User: The target is a bacterial haloacid dehalogenase, and the binder is a 63-residue minibinder.

Target sequence: MDKIDPAALAFDIDGVVADAMKLFLDIARNKHGVSGIAKEDITSYMLEDCLDMSSDVILDVIKDIIDGTYKEVLQPIEGAVESLRRIRALGAPLLFVTARPRKPPVEQWLRTNLGIGNGDMHIEATGSFEAKIDVLAQHGRNWFVEDRLETCFLLADAGINPVLFRQPWNRRPHPFKEVGSWEELLPCIMGI

Starting binder: QIKISKKNKKFLKKLEKFAIEILEKVIEDGDDGDVDPEKLEKKLKNIIEFLFDFMFKFLFPNN

A model of the two together, with the target as the first chain:
């Protein structure tokens, strides 16, 4: 069993470290009074009717997340903070790479929650899914923990090894290494 | 075939409006002196893609 070199490993933020799904649902409920927004049976709706009724709420909540103007708590994914501290203790700086368009709000959140010194972690907000490839290459990272399957395929085509972090939105067949939690990820890392 | 309804056009206009508001803050975050129209258009398209991807995760989590 090949172990992942922690010096060659980097991490997505949303859906891997930050529970953005829970934050979205909390804001939608608290700010907009919306419950039951997740609809599982799309054959019962015309997509246009669903989008018209909820589109302003959905976009407003996403914008609040991107801008960091929400008052709800963005919680770490279970086990992420302690696991990342253990990985950092192995010696290499942590690298976070996100497709979010804005860096300042998510950087502040990461630094607050991890409590790791400035020289010990780096954050890149690429603003695009494809731009993660170049950032990872620039930092010498060829393993990446990611929750978006389309991004995993892009990374693999570029010779970067994805580790899919299991989430409800990525449940389809794929050829990648997969973990369901930080508890499952840690044993895959060399020196843990 | 895909048909662009009046409601879908209204949604696309809302999406673009929110993406422009985010783009304005992206520009404020950056330190670039000159931002040409091609770079602005690419950033806007990337923001729209991010919003759309985020939206589908929360609307249709198992789809």

What is the site like?

Advisor: The binder's two helices cover a hydrophobic patch including target Phe24, Leu59, Ile62, Ile66, Pro101 and Phe129, bordered by charged residues such as Asp56, Arg102, Asp147 and Arg148. All structures and binding changes here are computed from modelled interfaces, not measured. Replacements are always in the binder, and the partners they touch are the target's. The best design so far serves as the template.

User: Binder Phe11 rests on target Leu51 and Ser55, while Lys14 bonds to Ser55 and Asp56. Does Phe11Val + Lys14Ala make a better or worse binder?

Advisor: Neither; predicted binding stays comparable, and the template stands. Both smaller residues only graze the target, so the old contacts seem dispensable.

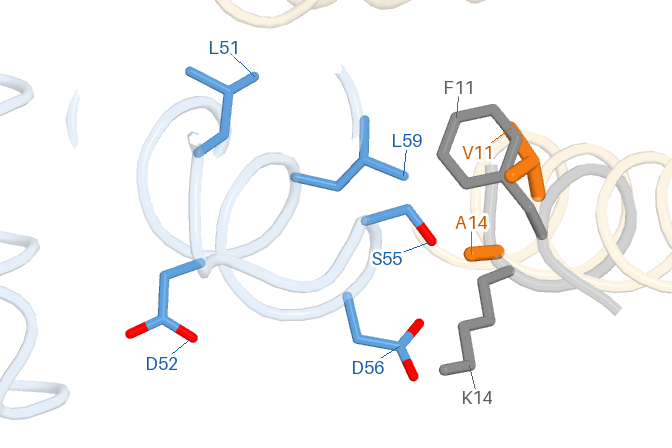
Phe11Val + Lys14Ala near target Leu51, Ser55 and Asp56, with old side chains gray, new ones orange and target residues blue. Throughout, dashed lines are the polar contacts of just the one model drawn; only those that persist from model to model count as bonds in the text.

User: Phe50 nestles among target Ile66, Ala99, Arg100, Pro101 and Phe129, and Phe60 touches Ile42. Where does Phe50Leu + Phe60Asn land against the template?

Advisor: Below it, in the prediction. Leu50 gains Gly127 but loses Ile66, Arg100 and Pro101, and Asn60 has no steady partner. Either loss of aromatic packing could be responsible.

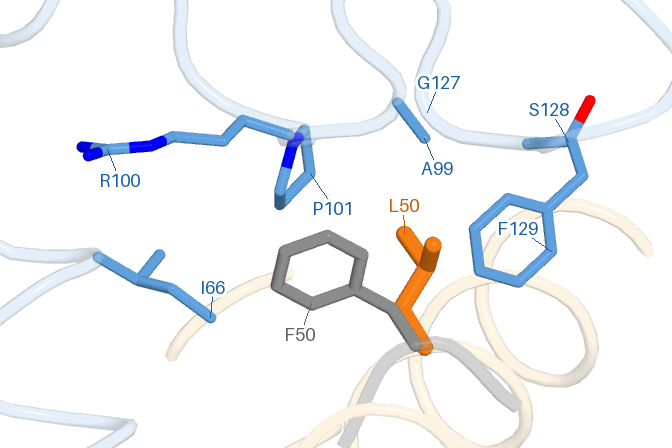
Phe50Leu amid target Ile66, Ala99, Pro101 and Phe129.

User: Val26 touches target Pro101, and Phe58 touches Phe24. Is Val26Glu + Phe58Tyr worse at binding?

Advisor: Yes, it is predicted worse. Tyr58 adds Ala20 and Met21, but Glu26 leaves Pro101, perhaps because a charge suits that nonpolar ring poorly.

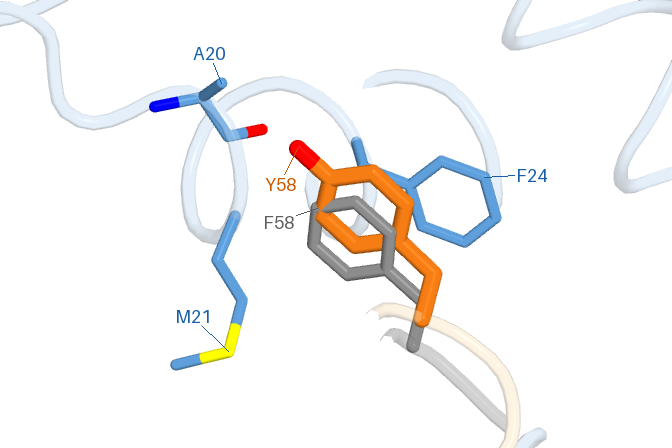
Phe58Tyr beside target Ala20, Met21 and Phe24.

User: Ser5 has no steady partner, Lys14 pairs with target Asp56, Asp29 pairs with Arg102, and Phe50 fills its pocket. Is Ser5Glu + Lys14Glu + Asp29Val + Phe50Met stronger?

Advisor: No, it is predicted far weaker, with no reliable placement on the target. Removing two salt bridges and an aromatic ring together may be too much.

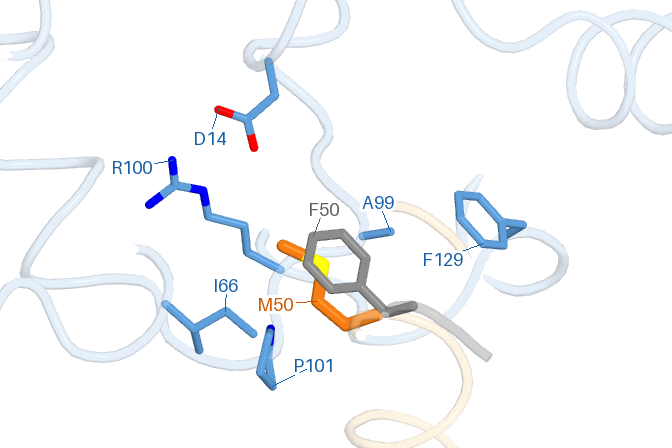
Phe50Met with target Ile66, Pro101 and Phe129.

User: Glu21 lies against target Lys63, and Pro61 grazes Pro168 and Trp169. Is Glu21Tyr + Pro61Phe better or worse?

Advisor: Worse, by prediction. Tyr21 adds a hydrogen bond to Asp67, but the binder shifts and Phe61 only brushes Ser44. The new bond apparently cannot offset packing lost along the first helix.

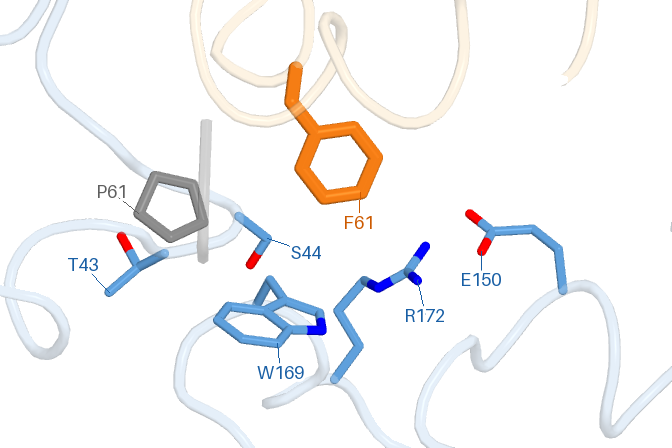
Pro61Phe near target Ser44 and Trp169, with the old binder overlaid on the new pose.

User: Phe50 sits by target Pro101, and Phe54 lies on Phe24 and Ile62. Where does Phe50Tyr + Phe54Trp land?

Advisor: On par in the model, so the template stays. Tyr50 keeps its partners except Phe129, while Trp54 adds Ala20, Met21 and Ile65. Both places seem to accept larger rings, though binder Lys57 loses its salt bridge to target Asp147.

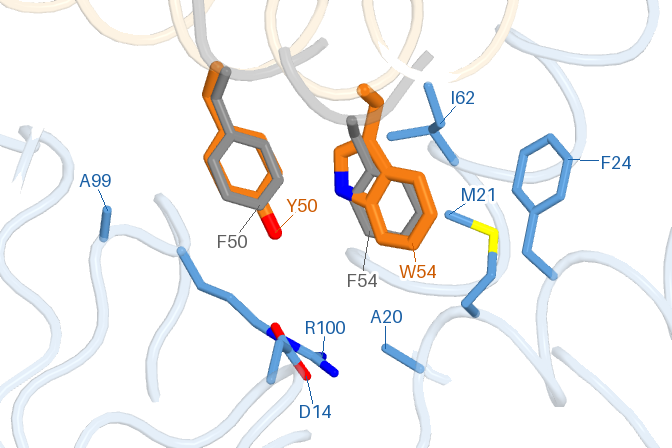
Phe50Tyr + Phe54Trp with target Met21, Phe24, Ile62 and Arg100.

User: Lys10 pairs with target Asp52, Phe18 covers Leu59, Asp60 and Lys63, Glu21 meets Lys63, and Phe54 meets Phe24 and Ile62. Is Lys10Asp + Phe18Ser + Glu21Phe + Phe54Leu worse?

Advisor: Yes, predicted binding falls. Phe21 adds Asp67, but Asp10 loses the salt bridge, Ser18 merely skims Leu59, and Leu54 keeps only Ile62. Reduced hydrophobic coverage probably contributes.

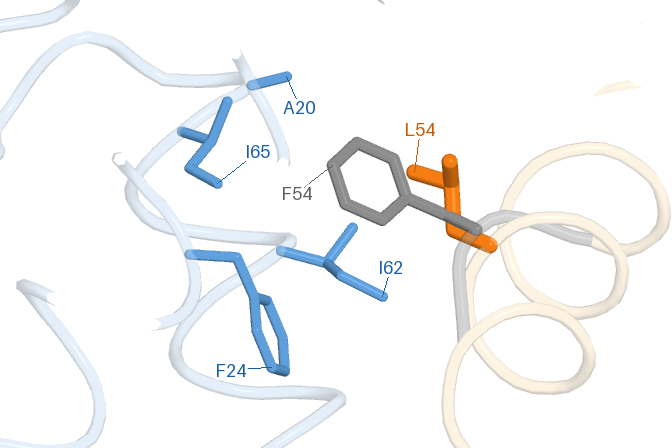
Phe54Leu near target Phe24 and Ile62.

User: Asp29 contacts target Arg102 and Pro104, and Phe50 sits between Ile66 and Phe129. Is Asp29Glu + Phe50Tyr stronger?

Advisor: No, the model rates it weaker. Both residues keep their partners, so their contacts don't explain the drop, although some first-helix packing is lost elsewhere.

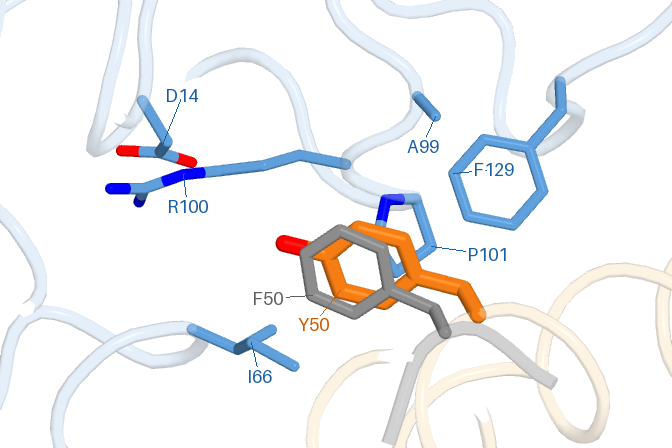
Phe50Tyr among target Ile66, Pro101 and Phe129.

User: Lys7 touches target Glu48 and Asp52, Ile22 touches Ile66 and Pro101, Lys57 contacts Asp147 and Trp169, and Phe58 meets Phe24. Is Lys7Tyr + Ile22Arg + Lys57Tyr + Phe58Trp better or worse?

Advisor: Far worse, as modelled. The binder moves, leaving Tyr7 without a steady partner, Tyr57 on Arg148 and Trp58 on Met21 and Trp169. Arg22 trades hydrophobic packing for a salt bridge to Asp67, possibly a poor exchange.

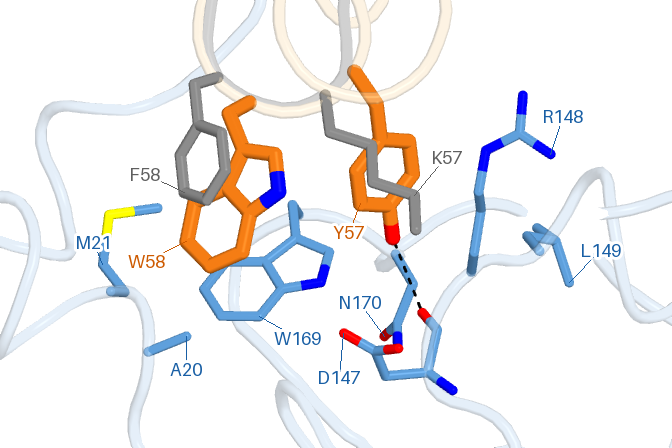
Lys57Tyr + Phe58Trp near target Met21, Arg148 and Trp169, with the old binder overlaid on the new pose.

User: Phe18 and Glu21 share target Lys63, Lys57 pairs with Asp147, and Phe58 meets Phe24. Where does Phe18His + Glu21His + Lys57Ala + Phe58Met land?

Advisor: Below the template, by prediction. In a shifted pose, His18 keeps Leu59 and Lys63 and His21 bonds to Asp67, but Ala57 and Met58 make little contact. The second helix may lose its hold.

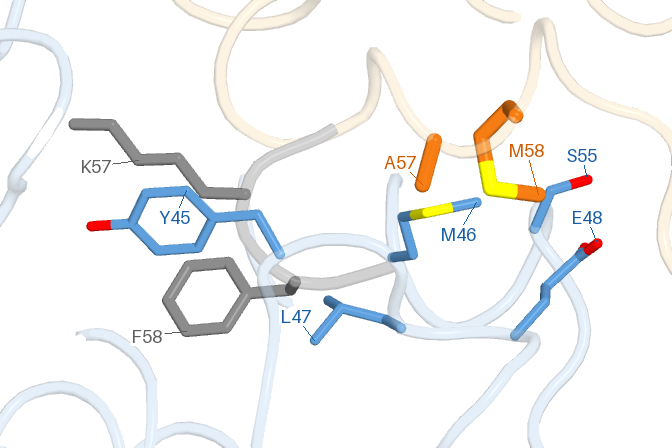
Lys57Ala + Phe58Met near target Tyr45 and Met46, with the old binder overlaid on the new pose.

User: Lys3 has no steady partner, and Pro61 skims target Pro168 and Trp169. Is Lys3Asn + Pro61Tyr worse?

Advisor: No, it is predicted better and becomes the template. Asn3 stays free, while Tyr61 settles on Met21 and Leu25. Covering those nonpolar side chains plausibly helps; the earlier Phe61, in a shifted design, does not reach them.

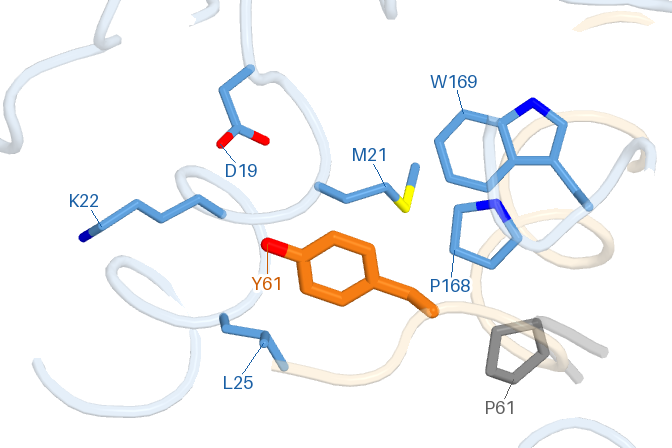
Pro61Tyr beside target Met21 and Leu25.

User: In this template, Phe11 touches target Ser55, and Ile22 touches Lys63, Ile66 and Pro101. Is Phe11Leu + Ile22Tyr stronger?

Advisor: No, far weaker in the prediction. Leu11 just brushes Ser55. Tyr22 hydrogen-bonds to Asp67 and the Lys63 backbone, but loses Pro101 as the binder shifts. Isoleucine's compact shape may fit this spot better.

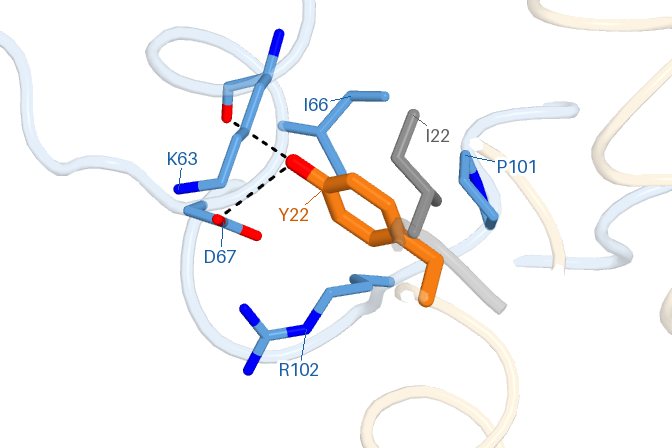
Ile22Tyr with target Lys63, Ile66, Asp67 and Pro101.

User: Lys7 grazes target Glu48 and Asp49, Phe18 covers Leu59, Asp60 and Lys63, Phe50 sits by Pro101, and Phe60 now rests on Pro168 and Trp169. Is Lys7Arg + Phe18Leu + Phe50Tyr + Phe60Glu better or worse?

Advisor: Neither; it is predicted comparable and is not kept. Arg7 pairs with Asp49 and Tyr50 adds Phe129, while Leu18 loses Asp60 and Glu60 loses Pro168. Gains and losses may cancel.

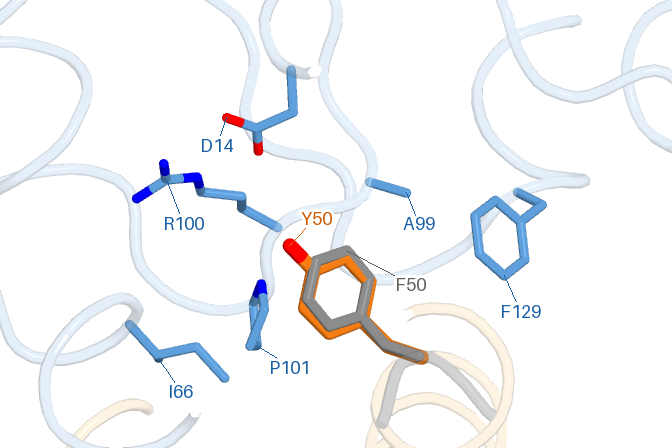
Phe50Tyr beside target Arg100, Pro101 and Phe129.

User: Ile22 and Ile47 share target Pro101, Phe58 contacts Phe24, Leu25, Ile37 and Ile42, and Phe60 rests on Trp169. Where does Ile22Leu + Ile47Leu + Phe58Asp + Phe60Tyr land?

Advisor: Far below, in the model. The pose changes: Leu47 keeps Pro101, Leu22 keeps only Ile66, Asp58 moves to Ser44, and Tyr60 brushes Glu150. Aspartate probably suits the hydrophobic patch poorly, though no single replacement is isolated.

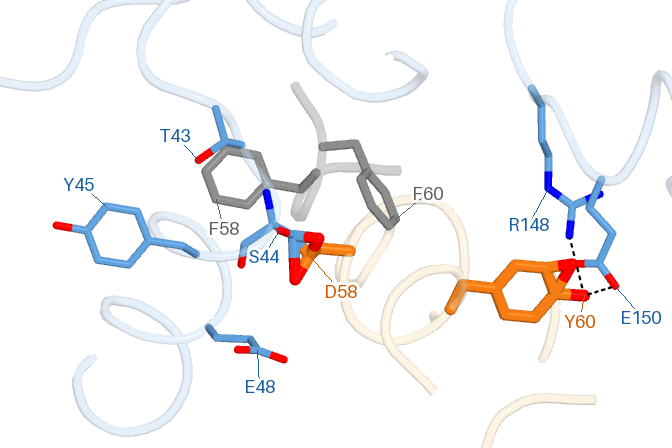
Phe58Asp + Phe60Tyr near target Ser44 and Glu150, with the old binder overlaid on the new pose.

User: Ser5 and Lys7 graze target Glu48, Glu49 contacts Phe129 and pairs with Arg148, and Phe60 covers Pro168 and Trp169. Is Ser5Tyr + Lys7Gln + Glu49Val + Phe60Val worse?

Advisor: Yes, it is predicted far worse. The binder shifts, with Tyr5 on Leu47, Val60 on Ser44, and Gln7 and Val49 unpartnered. Losing contacts around both Arg148 and Trp169 may loosen the second helix.

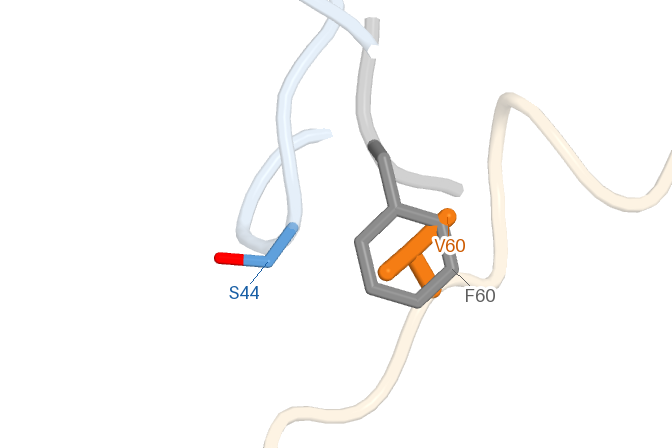
Phe60Val near target Ser44, with the old binder overlaid on the new pose.

User: Lys14 bonds to target Asp52, Ser55 and Asp56, Lys25 lies on Arg102, Phe58 covers the Phe24 patch, and Asn62 grazes Lys39. Is Lys14Leu + Lys25Ala + Phe58Val + Asn62Leu stronger?

Advisor: Yes, it is predicted stronger and becomes the template. Leu14 lies across Ser55, Asp56 and Leu59, Ala25 keeps Arg102, Val58 meets Met21 and Phe24, and Leu62 skims Leu25. Added packing on Leu59 and one fewer positive charge beside Arg102 may help, but the credit cannot be divided.

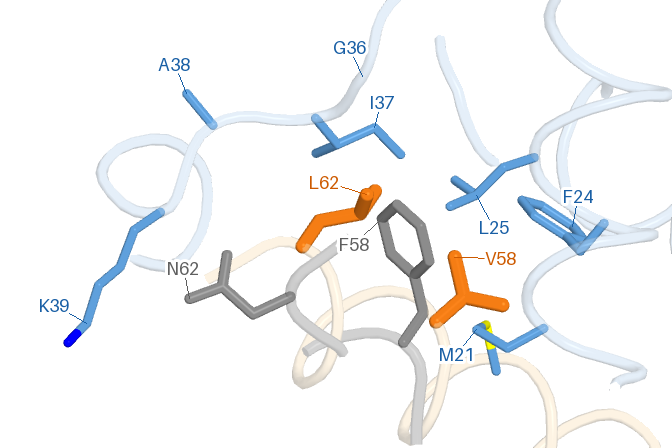
Phe58Val + Asn62Leu near target Met21, Phe24, Leu25 and Lys39.

User: Leu14 and Phe18 share target Leu59, Ile47 touches Pro101, and Leu62 skims Leu25. Is Leu14Met + Phe18Met + Ile47Glu + Leu62Met better or worse?

Advisor: Far worse by prediction, and the model finds no dependable binding arrangement. A charge against Pro101 is one suspect, as with Val26Glu, but there are no reliable contacts to check.

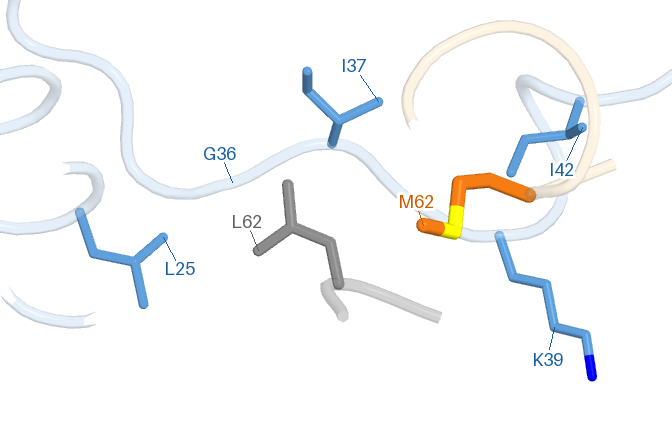
Leu62Met near target Leu25 and Lys39, with the variant overlaid on the template's pose.

User: Which design comes out best overall?

Advisor: The one carrying Lys3Asn + Lys14Leu + Lys25Ala + Phe58Val + Pro61Tyr + Asn62Leu. It is predicted to bind far better than the start, with a confidently modelled interface.

Final binder: QINISKKNKKFLKLLEKFAIEILEAVIEDGDDGDVDPEKLEKKLKNIIEFLFDFMFKVLFYLN

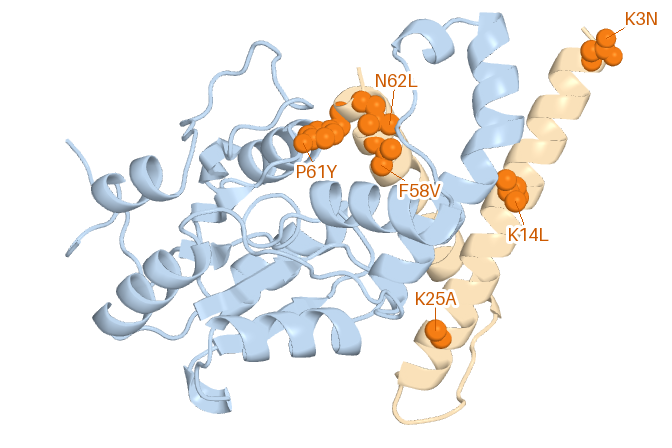
The final complex, with the target pale blue, the binder pale orange and the replaced side chains as orange spheres.

User: What does this target want from a binder?

Advisor: The predictions favor a hydrophobic core with charged edges, though the replacements come in groups, so each preference is an inference. Around target Pro101, they favor binder Ile22, Val26, Ile47 and an aromatic ring at 50. Target Leu59 takes nonpolar side chains at binder 14 and 18. The surface around target Met21 suits an aromatic at 54, valine at 58 and tyrosine at 61. At the edges, binder Asp29, Asp53 and Lys57 pair with target Arg102, Arg148 and Asp147, respectively.

The predictions disfavor acidic residues at binder 26, 47 and 58, nonaromatic residues at 50, and rings at 21. Every design that replaces Ile22 scores far worse, and new bonds to target Asp67 do not rescue a design whose pose shifts.